# Minibinder variants against a nuclear transport factor 2 family protein

The target was a nuclear transport factor 2 family protein from Bacteroidota.

Target sequence: MDTRKLIGDTFAEHFVEEWIAGWNEHDLEKILSHYTEDFSVDTPLAMKRLPETKGFIKGKDKIRAYWGKALENNPNLHFRLINICCGINCLAIYYESVSIQKQVVENLFFNNEMKVEKAIMMYSK

Starting binder sequence: SLLDYDEMFDVIVEVADKEGMDMSFMYELFYKLVAEGIGWKKKEDLREETRKQYPEYVKRKAAQ

Here is the predicted structure of the unmutated complex.
């Protein structure tokens, strides 16, 4: 299977709709269904909230715990989609996180089975 | 030649939209077929598989 491909428009649009809905419904398992068991995240928020991670968390079980706590602590968490950008095995979701009043670019990298294996979050100043 | 992953997903979405299947099913089926690695040549065969799998999905969801 060729692993270097542009993410298709239909897939990207439906993915983002499901992804945004998952976060806005606070439905952790819907969100995680799109990720590999060993996926990792690079997130500036974890540098502050879990400093021992230095902003890097790997493994679905660890990330389930981290994201689950974040949803519990932020019952008003809500993402408003601004745009998406498709790349080679990559999708950038540009959204506003209303609860923290920040714009976010979340870069998702897909494996050969079209599941997310890595995410890199970037926050507005 | 075989359908690529974009064509496969497009077919699943087409059927699911016409028959009111939810988006979680679309992705669950897509991921299942990709993981199984079975190649698909004819779109109608994949449409039939999509229709066939939905009742089983509904049964699993109802049992939870």
């Amino acid at each position: 299977m060729d692993t270097r491909k542009l993410i298709g428009d239909t897939f990207a649009e439906h993915f983002v709709e499901e992804w945004i809905a998952g976060w806005n419904e606070h439905d952790l398992e819907k969100i995680l269904s799109h990720y590999t068991e060993d996926f990792s995240v690079d997130t500036p928020l974890a540098m502050k909230r879990l400093p021992e991670t230095k902003g890097f968390i790997k493994g679905k079980d660890k990330i389930r715990a981290y994201w689950g706590k974040a949803l519990e602590n932020n019952p008003n968490l809500h993402f408003r989609l601004i745009n998406i950008c498709c790349g080679i095995n990559c999708l950038a979701i540009y959204y506003e996180s209303v609860s923290i009043q920040k714009q976010v670019v979340e870069n998702l990298f897909f494996n050969n089975e079209m599941k997310v294996e890595k995410a890199i979050m970037m926050y507005s100043k | 030649s075989l359908l690529d992953y974009d064509e496969m997903f497009d077919v699943i979405v087409e059927v699911a939209d016409k028959e009111g299947m939810d988006m979680s099913f679309m992705y669950e089926l897509f991921y299942k077929l990709v993981a199984e690695g079975i190649g698909w040549k004819k779109k109608e065969d994949l449409r039939e598989e999509t229709r066939k799998q939905y009742p089983e999905y509904v049964k699993r969801k109802a049992a939870q």

All structures and changes in binding described here were computed predictions, not measurements.

Trial 1. As a result of Y27Q, predicted affinity decreased. In the starting design, Y27 on the binder's second helix lay against the target's F11, H14, F15 and H34 and hydrogen-bonded to the backbone of F11 and F15. The glutamine variant could not be placed reliably on the target. Glutamine can form hydrogen bonds but has no ring, which was probably a handicap among so many aromatic neighbours. The starting design remained the baseline.

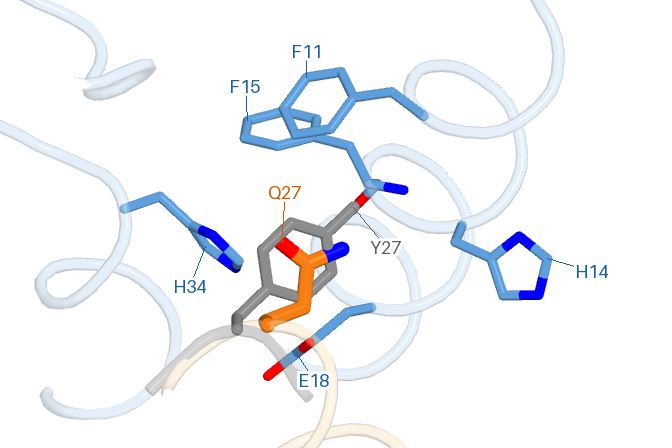
Y27Q, with the old side chain in gray, the new one in orange and target residues F11, H14, F15, E18 and H34 in blue. These views use one predicted model apiece and draw its polar contacts as dashes; a bond that most other predictions lack is treated as absent in the text.

Trial 2. Carrying D10N in its first helix, the binder was about unchanged in predicted binding. Asparagine kept the aspartate's hydrogen bond to target T10 and also rested against that residue. Elsewhere, gains and losses may have cancelled: binder Y5 reached target K5, for example, while binder D6 lost its salt bridge to K5 and binder S24 its hydrogen bond to target E18. The substitution was not kept.

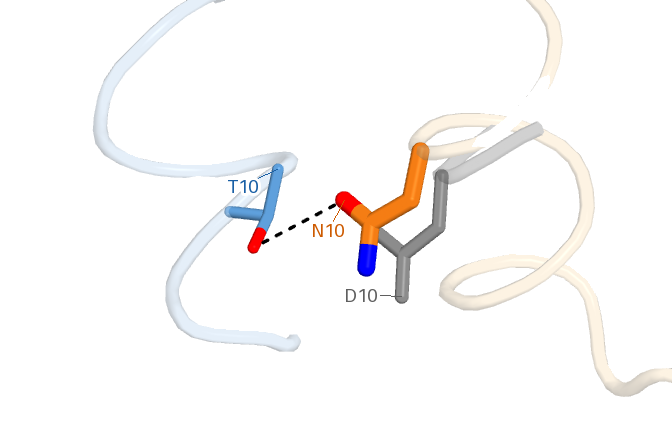
D10N beside target residue T10.

Trial 3. Versus the baseline, Y31E was predicted to bind worse. Y31, on the binder's second helix, had hydrogen-bonded to target H34 and packed against both H34 and K115. No dependable model of the complex emerged with glutamate. A negative charge might seem a good partner for the target's lysine, but it apparently could not make up for the missing tyrosine.

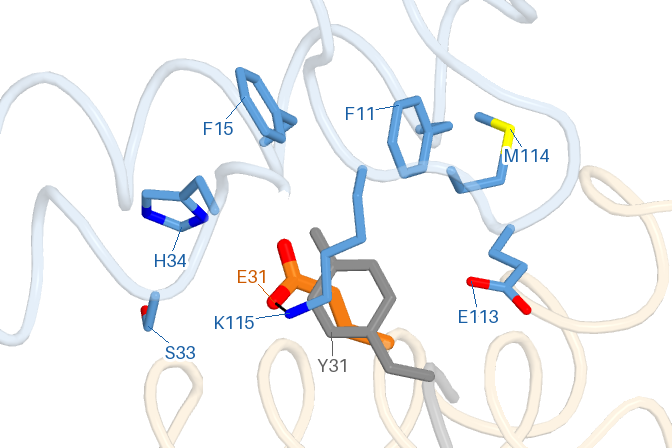
Y31E with nearby target residues, including H34, M114 and K115.

Trial 4. The Y27W variant's predicted affinity rose far above the baseline. Tryptophan gave up the tyrosine's backbone hydrogen bonds, but kept the packing against target F11, H14, F15 and H34 and extended it to E18. Binder M23 lost touch with target H14, E17 and E18, while binder D6 gained a hydrogen bond to the backbone of target G8. The broader indole ring probably covered this aromatic patch more fully. Y27W entered the baseline.

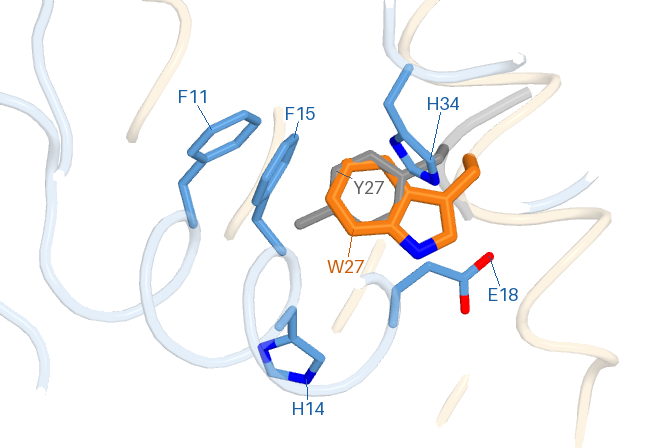
Y27W among target residues F11, H14, F15, E18 and H34.

Trial 5. The bottom line on Y31N was poorer predicted binding. Where tyrosine had hydrogen-bonded to target H34 and leaned on H34 and K115, asparagine only grazed K115. It was probably too short to span the same gap, and a new contact between binder M26 and target H14 did not offset the loss.

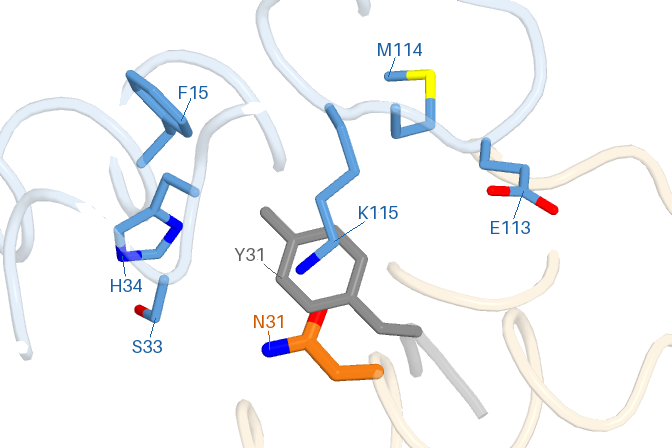
Y31N facing target residues that include S33, H34 and K115.

Trial 6. Carrying F9Y, the binder formed a modelled interaction far weaker than that of the baseline. F9, on the binder's first helix, had sat against target T10, F11 and H14. The tyrosine variant gave no trustworthy bound structure, so its contacts were unknown. The substitution added only a hydroxyl, which suggests that the site had little room for it or no partner for a buried polar group.

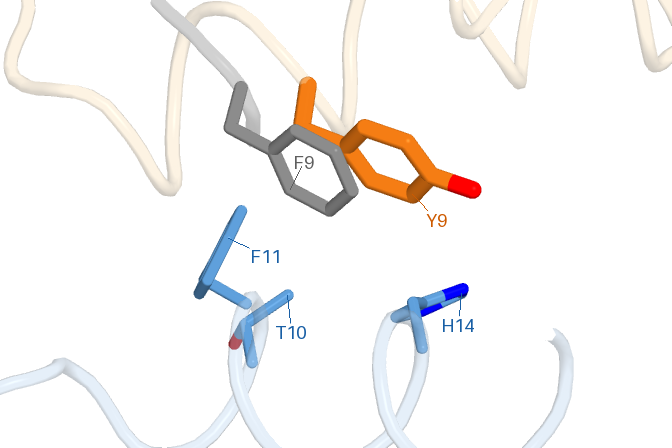
F9Y next to target residues T10, F11 and H14.

Trial 7. As a result of Y31W, computed affinity fell sharply. The tyrosine's contacts with target H34 and K115 gave way to a complex that could not be modelled with confidence. An aromatic ring alone was evidently not enough here. Tryptophan is bulkier and carries its hydrogen-bond donor in a different place, so it may have been unable to reproduce the tyrosine's fit.

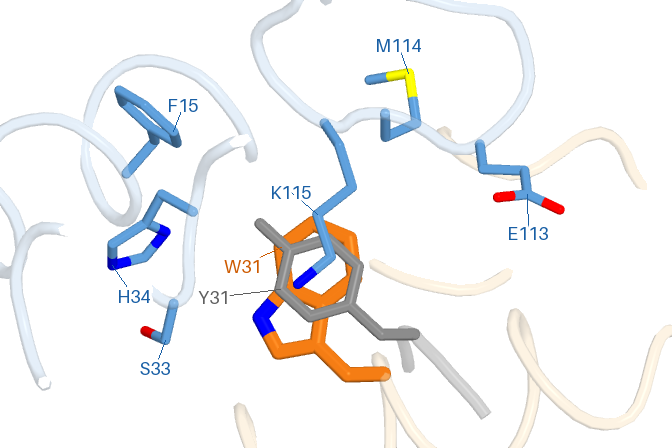
Y31W with surrounding target residues, including F15, H34 and K115.

Trial 8. With F9L, the binder was severely impaired in predicted binding relative to the baseline. Leucine kept the position hydrophobic, but the variant had no reliable placement on the target. Taken with F9Y, this suggested that target T10, F11 and H14 suited the particular shape of phenylalanine's flat, nonpolar ring, which a smaller branched side chain could not imitate.

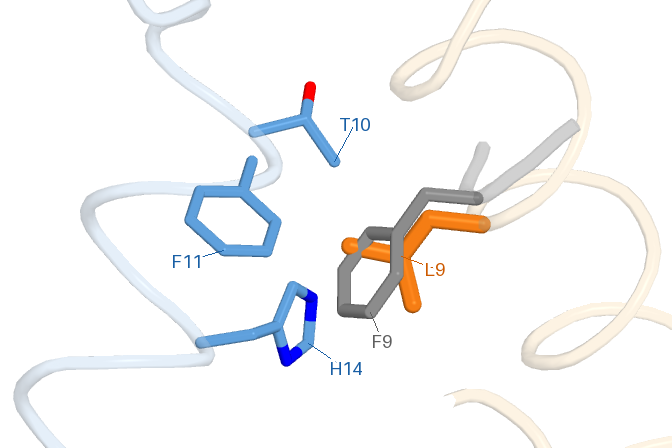
F9L beside target residues T10, F11 and H14.

Trial 9. Compared with the baseline, Y31S was predicted to bind far worse. Serine has a hydroxyl, as tyrosine does, but holds it close to the backbone and offers little surface to target H34 and K115. The variant's bound arrangement was uncertain. A reasonable inference from the glutamate, asparagine, tryptophan and serine results was that tyrosine's ring size and hydroxyl placement mattered together.

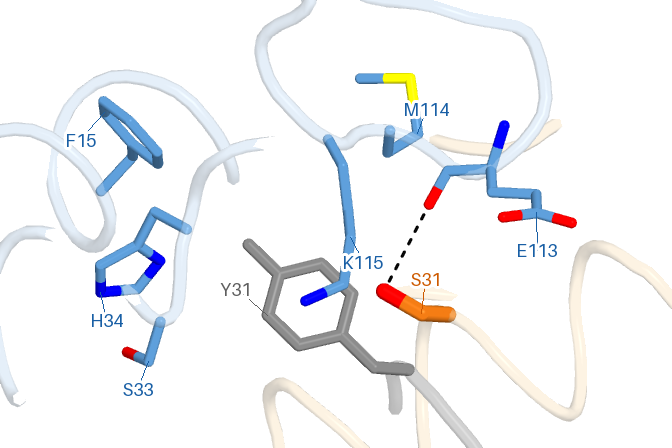
Y31S near target residues that include H34, E113 and K115.

Trial 10. The D4E variant's computed affinity stayed about level with the baseline. D4, in a loop near the binder's N-terminus, had only brushed target K5, and the longer glutamate formed a salt bridge with it. Meanwhile, binder D6 lost its hydrogen bond to the backbone of target G8. The two changes may have balanced, and salt bridges exposed to water often contribute little. D4 stayed.

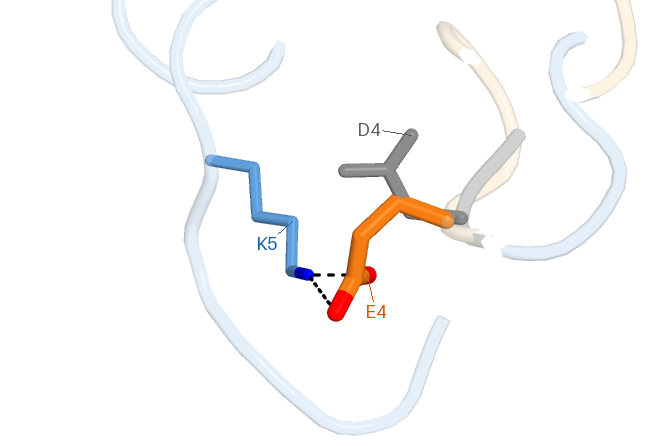
D4E alongside target residue K5.

Trial 11. For D10Q, the result was improved predicted binding. Glutamine still packed against target T10 but dropped the aspartate's hydrogen bond to it. The new contacts appeared at binder Y5, which met target K5 and hydrogen-bonded to the backbone of L6 and G8, while binder D6 lost its own bond to G8. The benefit may therefore have been indirect, through a different seating against this target loop. D10Q joined Y27W in the baseline.

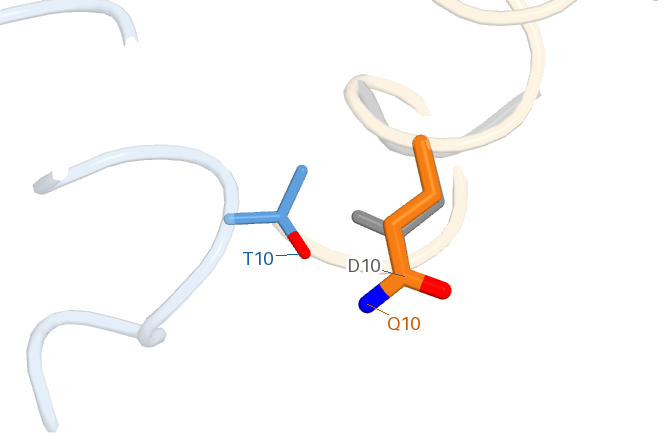
D10Q next to target residue T10.

Trial 12. Carrying V13L, the binder formed a predicted interaction that roughly matched that of the baseline. Valine at this first-helix position touched target H14, and leucine did the same. The extra carbon found no new partner and seemed to be simply tolerated, so valine was retained.

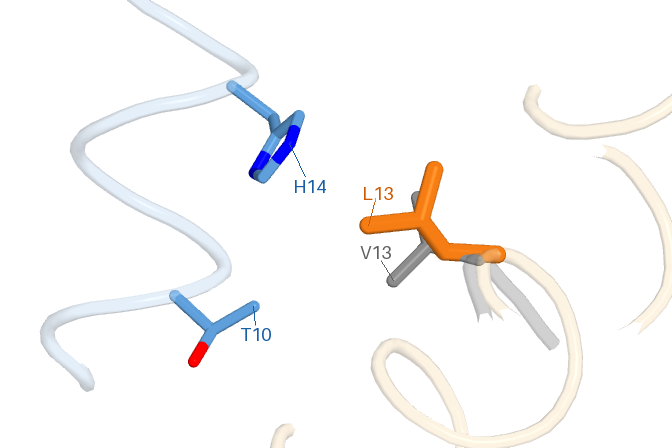
V13L with target residues T10 and H14.

Trial 13. As a result of W27F, modelled affinity decreased. Phenylalanine touched the same target residues as tryptophan: F11, H14, F15, E18 and H34. Binder M23 returned to target H14, E17 and E18, but binder Y5 lost target M1 and F11, and binder Y31 lost target M114. The smaller ring probably filled the site less completely, even with the same neighbours.

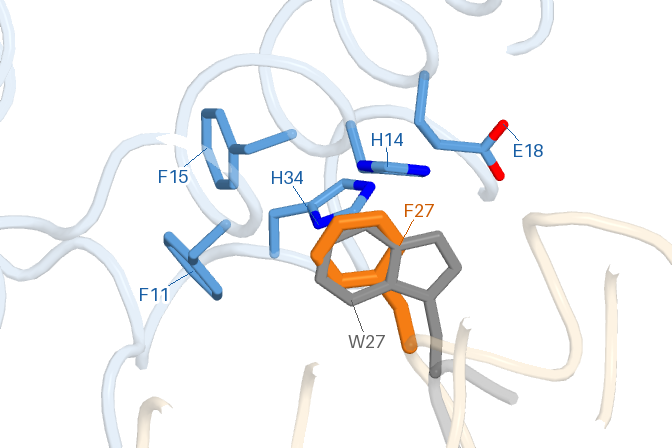
W27F among target residues F11, H14, F15, E18 and H34.

Trial 14. With W27Y, which restored the starting residue, the binder was impaired in predicted binding relative to the baseline. Tyrosine hydrogen-bonded to the backbone of target H14 and F15, but its packing narrowed to E18 and H34, and binder Y31 stopped packing against target H34. Broad ring contact again appeared to be worth more here than hydrogen bonds, and W27 stayed.

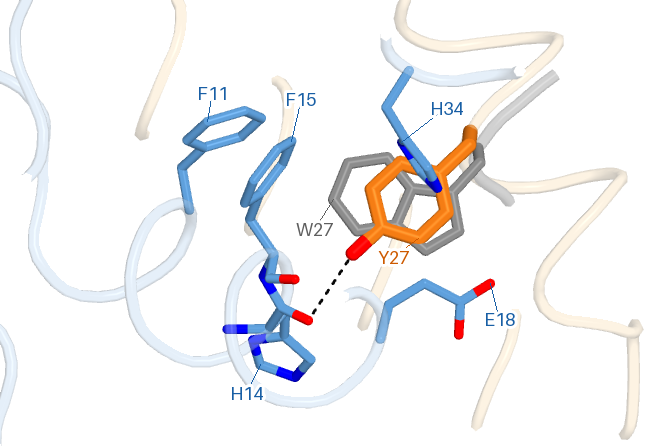
W27Y with target residues F11, H14, F15, E18 and H34.

Trial 15. Versus the baseline, Y5I was expected to bind about equally well. Y5, on the binder's first helix, had contacted target M1, K5, F11 and M114 and hydrogen-bonded to the backbone of L6 and G8. Isoleucine kept only the packing with K5 and M114. The contacts did not explain why this cost so little, and the result cast doubt on Y5's hydrogen bonds as the source of the D10Q gain. Tyrosine was kept.

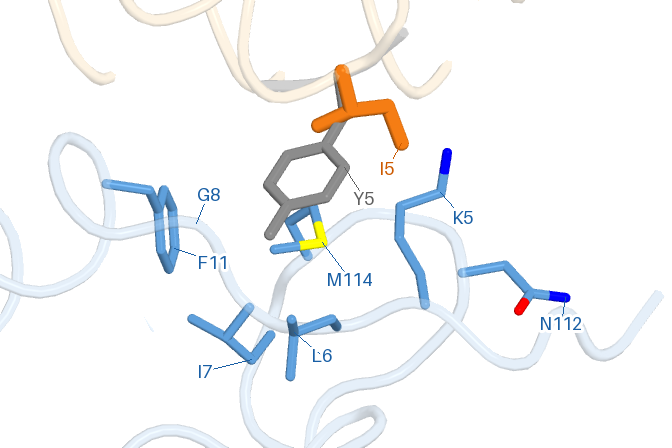
Y5I near target residues that include K5, L6, G8, F11 and M114.

Trial 16. The D17L variant's predicted affinity rose above the baseline. D17, on the binder's first helix, had made no lasting contact with the target, and leucine only skimmed target H14. So light a touch did not readily account for the gain. Removing a negative charge near an acidic stretch of the target may have helped, as may leucine's greater tendency to form a helix. D17L was carried forward.

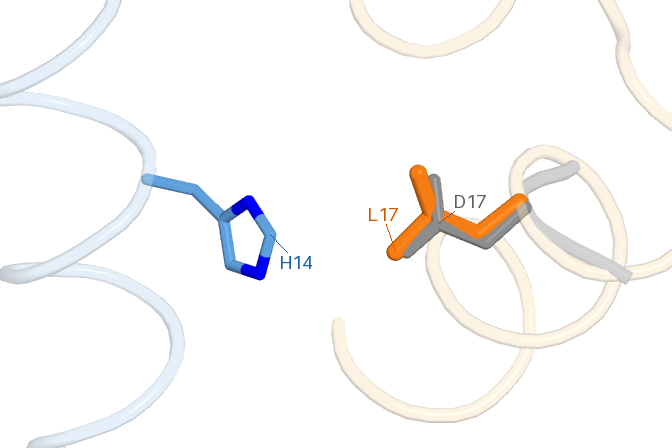
D17L beside target residue H14.

Trial 17. The bottom line on D6E was that predicted binding was essentially unaffected. The aspartate, on the binder's first helix, had made only glancing contact with target G8 and F11. Glutamate lay against target G8 and T10 and hydrogen-bonded to the backbone of D9, T10 and F11, while binder Q10 gained a hydrogen bond to target T10. The cost of stripping water from the carboxylate may have cancelled these gains. The substitution was not adopted.

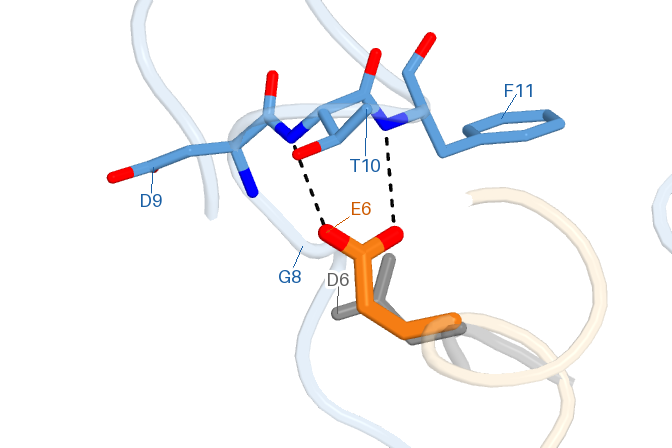
D6E with target residues G8, D9, T10 and F11.

The best design overall combined D10Q, D17L and Y27W, and was predicted to bind far better than the starting design, with a confidently modelled interface.

Final binder sequence: SLLDYDEMFQVIVEVALKEGMDMSFMWELFYKLVAEGIGWKKKEDLREETRKQYPEYVKRKAAQ

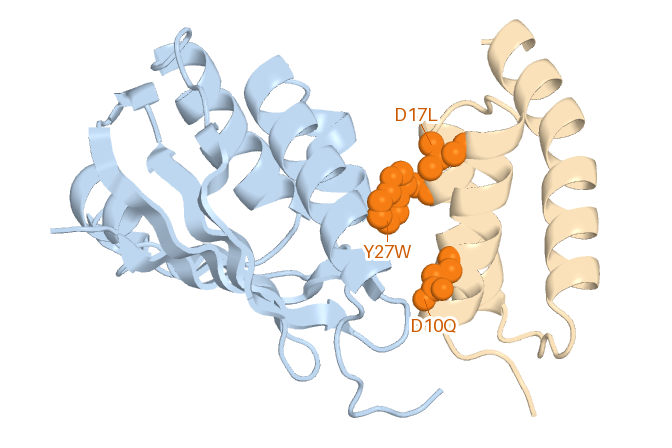
The whole final complex, with the target in pale blue, the binder in pale orange and the side chains that differ from the start as orange spheres.

Against this target, the predictions favored an interface carried by aromatic residues at binder positions 9, 27 and 31, each with its own preferred ring. Position 27 did best with tryptophan, spread across target F11, H14, F15, E18 and H34. Position 9 favored phenylalanine against target T10, F11 and H14. Position 31 favored tyrosine, which hydrogen-bonded to target H34 and packed against H34, M114 and K115. In the final model, binder F30 also lay against target F11 and M114, and binder V34 and A35 against target E113, though these positions were never varied.

Around that core, the predictions preferred glutamine to aspartate at binder position 10, where asparagine made no clear difference, and leucine to aspartate at position 17. Binder positions 4, 5, 6 and 13 each tolerated the one alternative tried, and an extra salt bridge or extra hydrogen bonds to the target's N-terminal loop brought no predicted advantage in D4E or D6E. The substitutions to avoid were those that disturbed the aromatic fit: a smaller side chain in place of the binder's W27, tyrosine or leucine in place of its F9, and a short polar, acidic or bulkier residue in place of its Y31.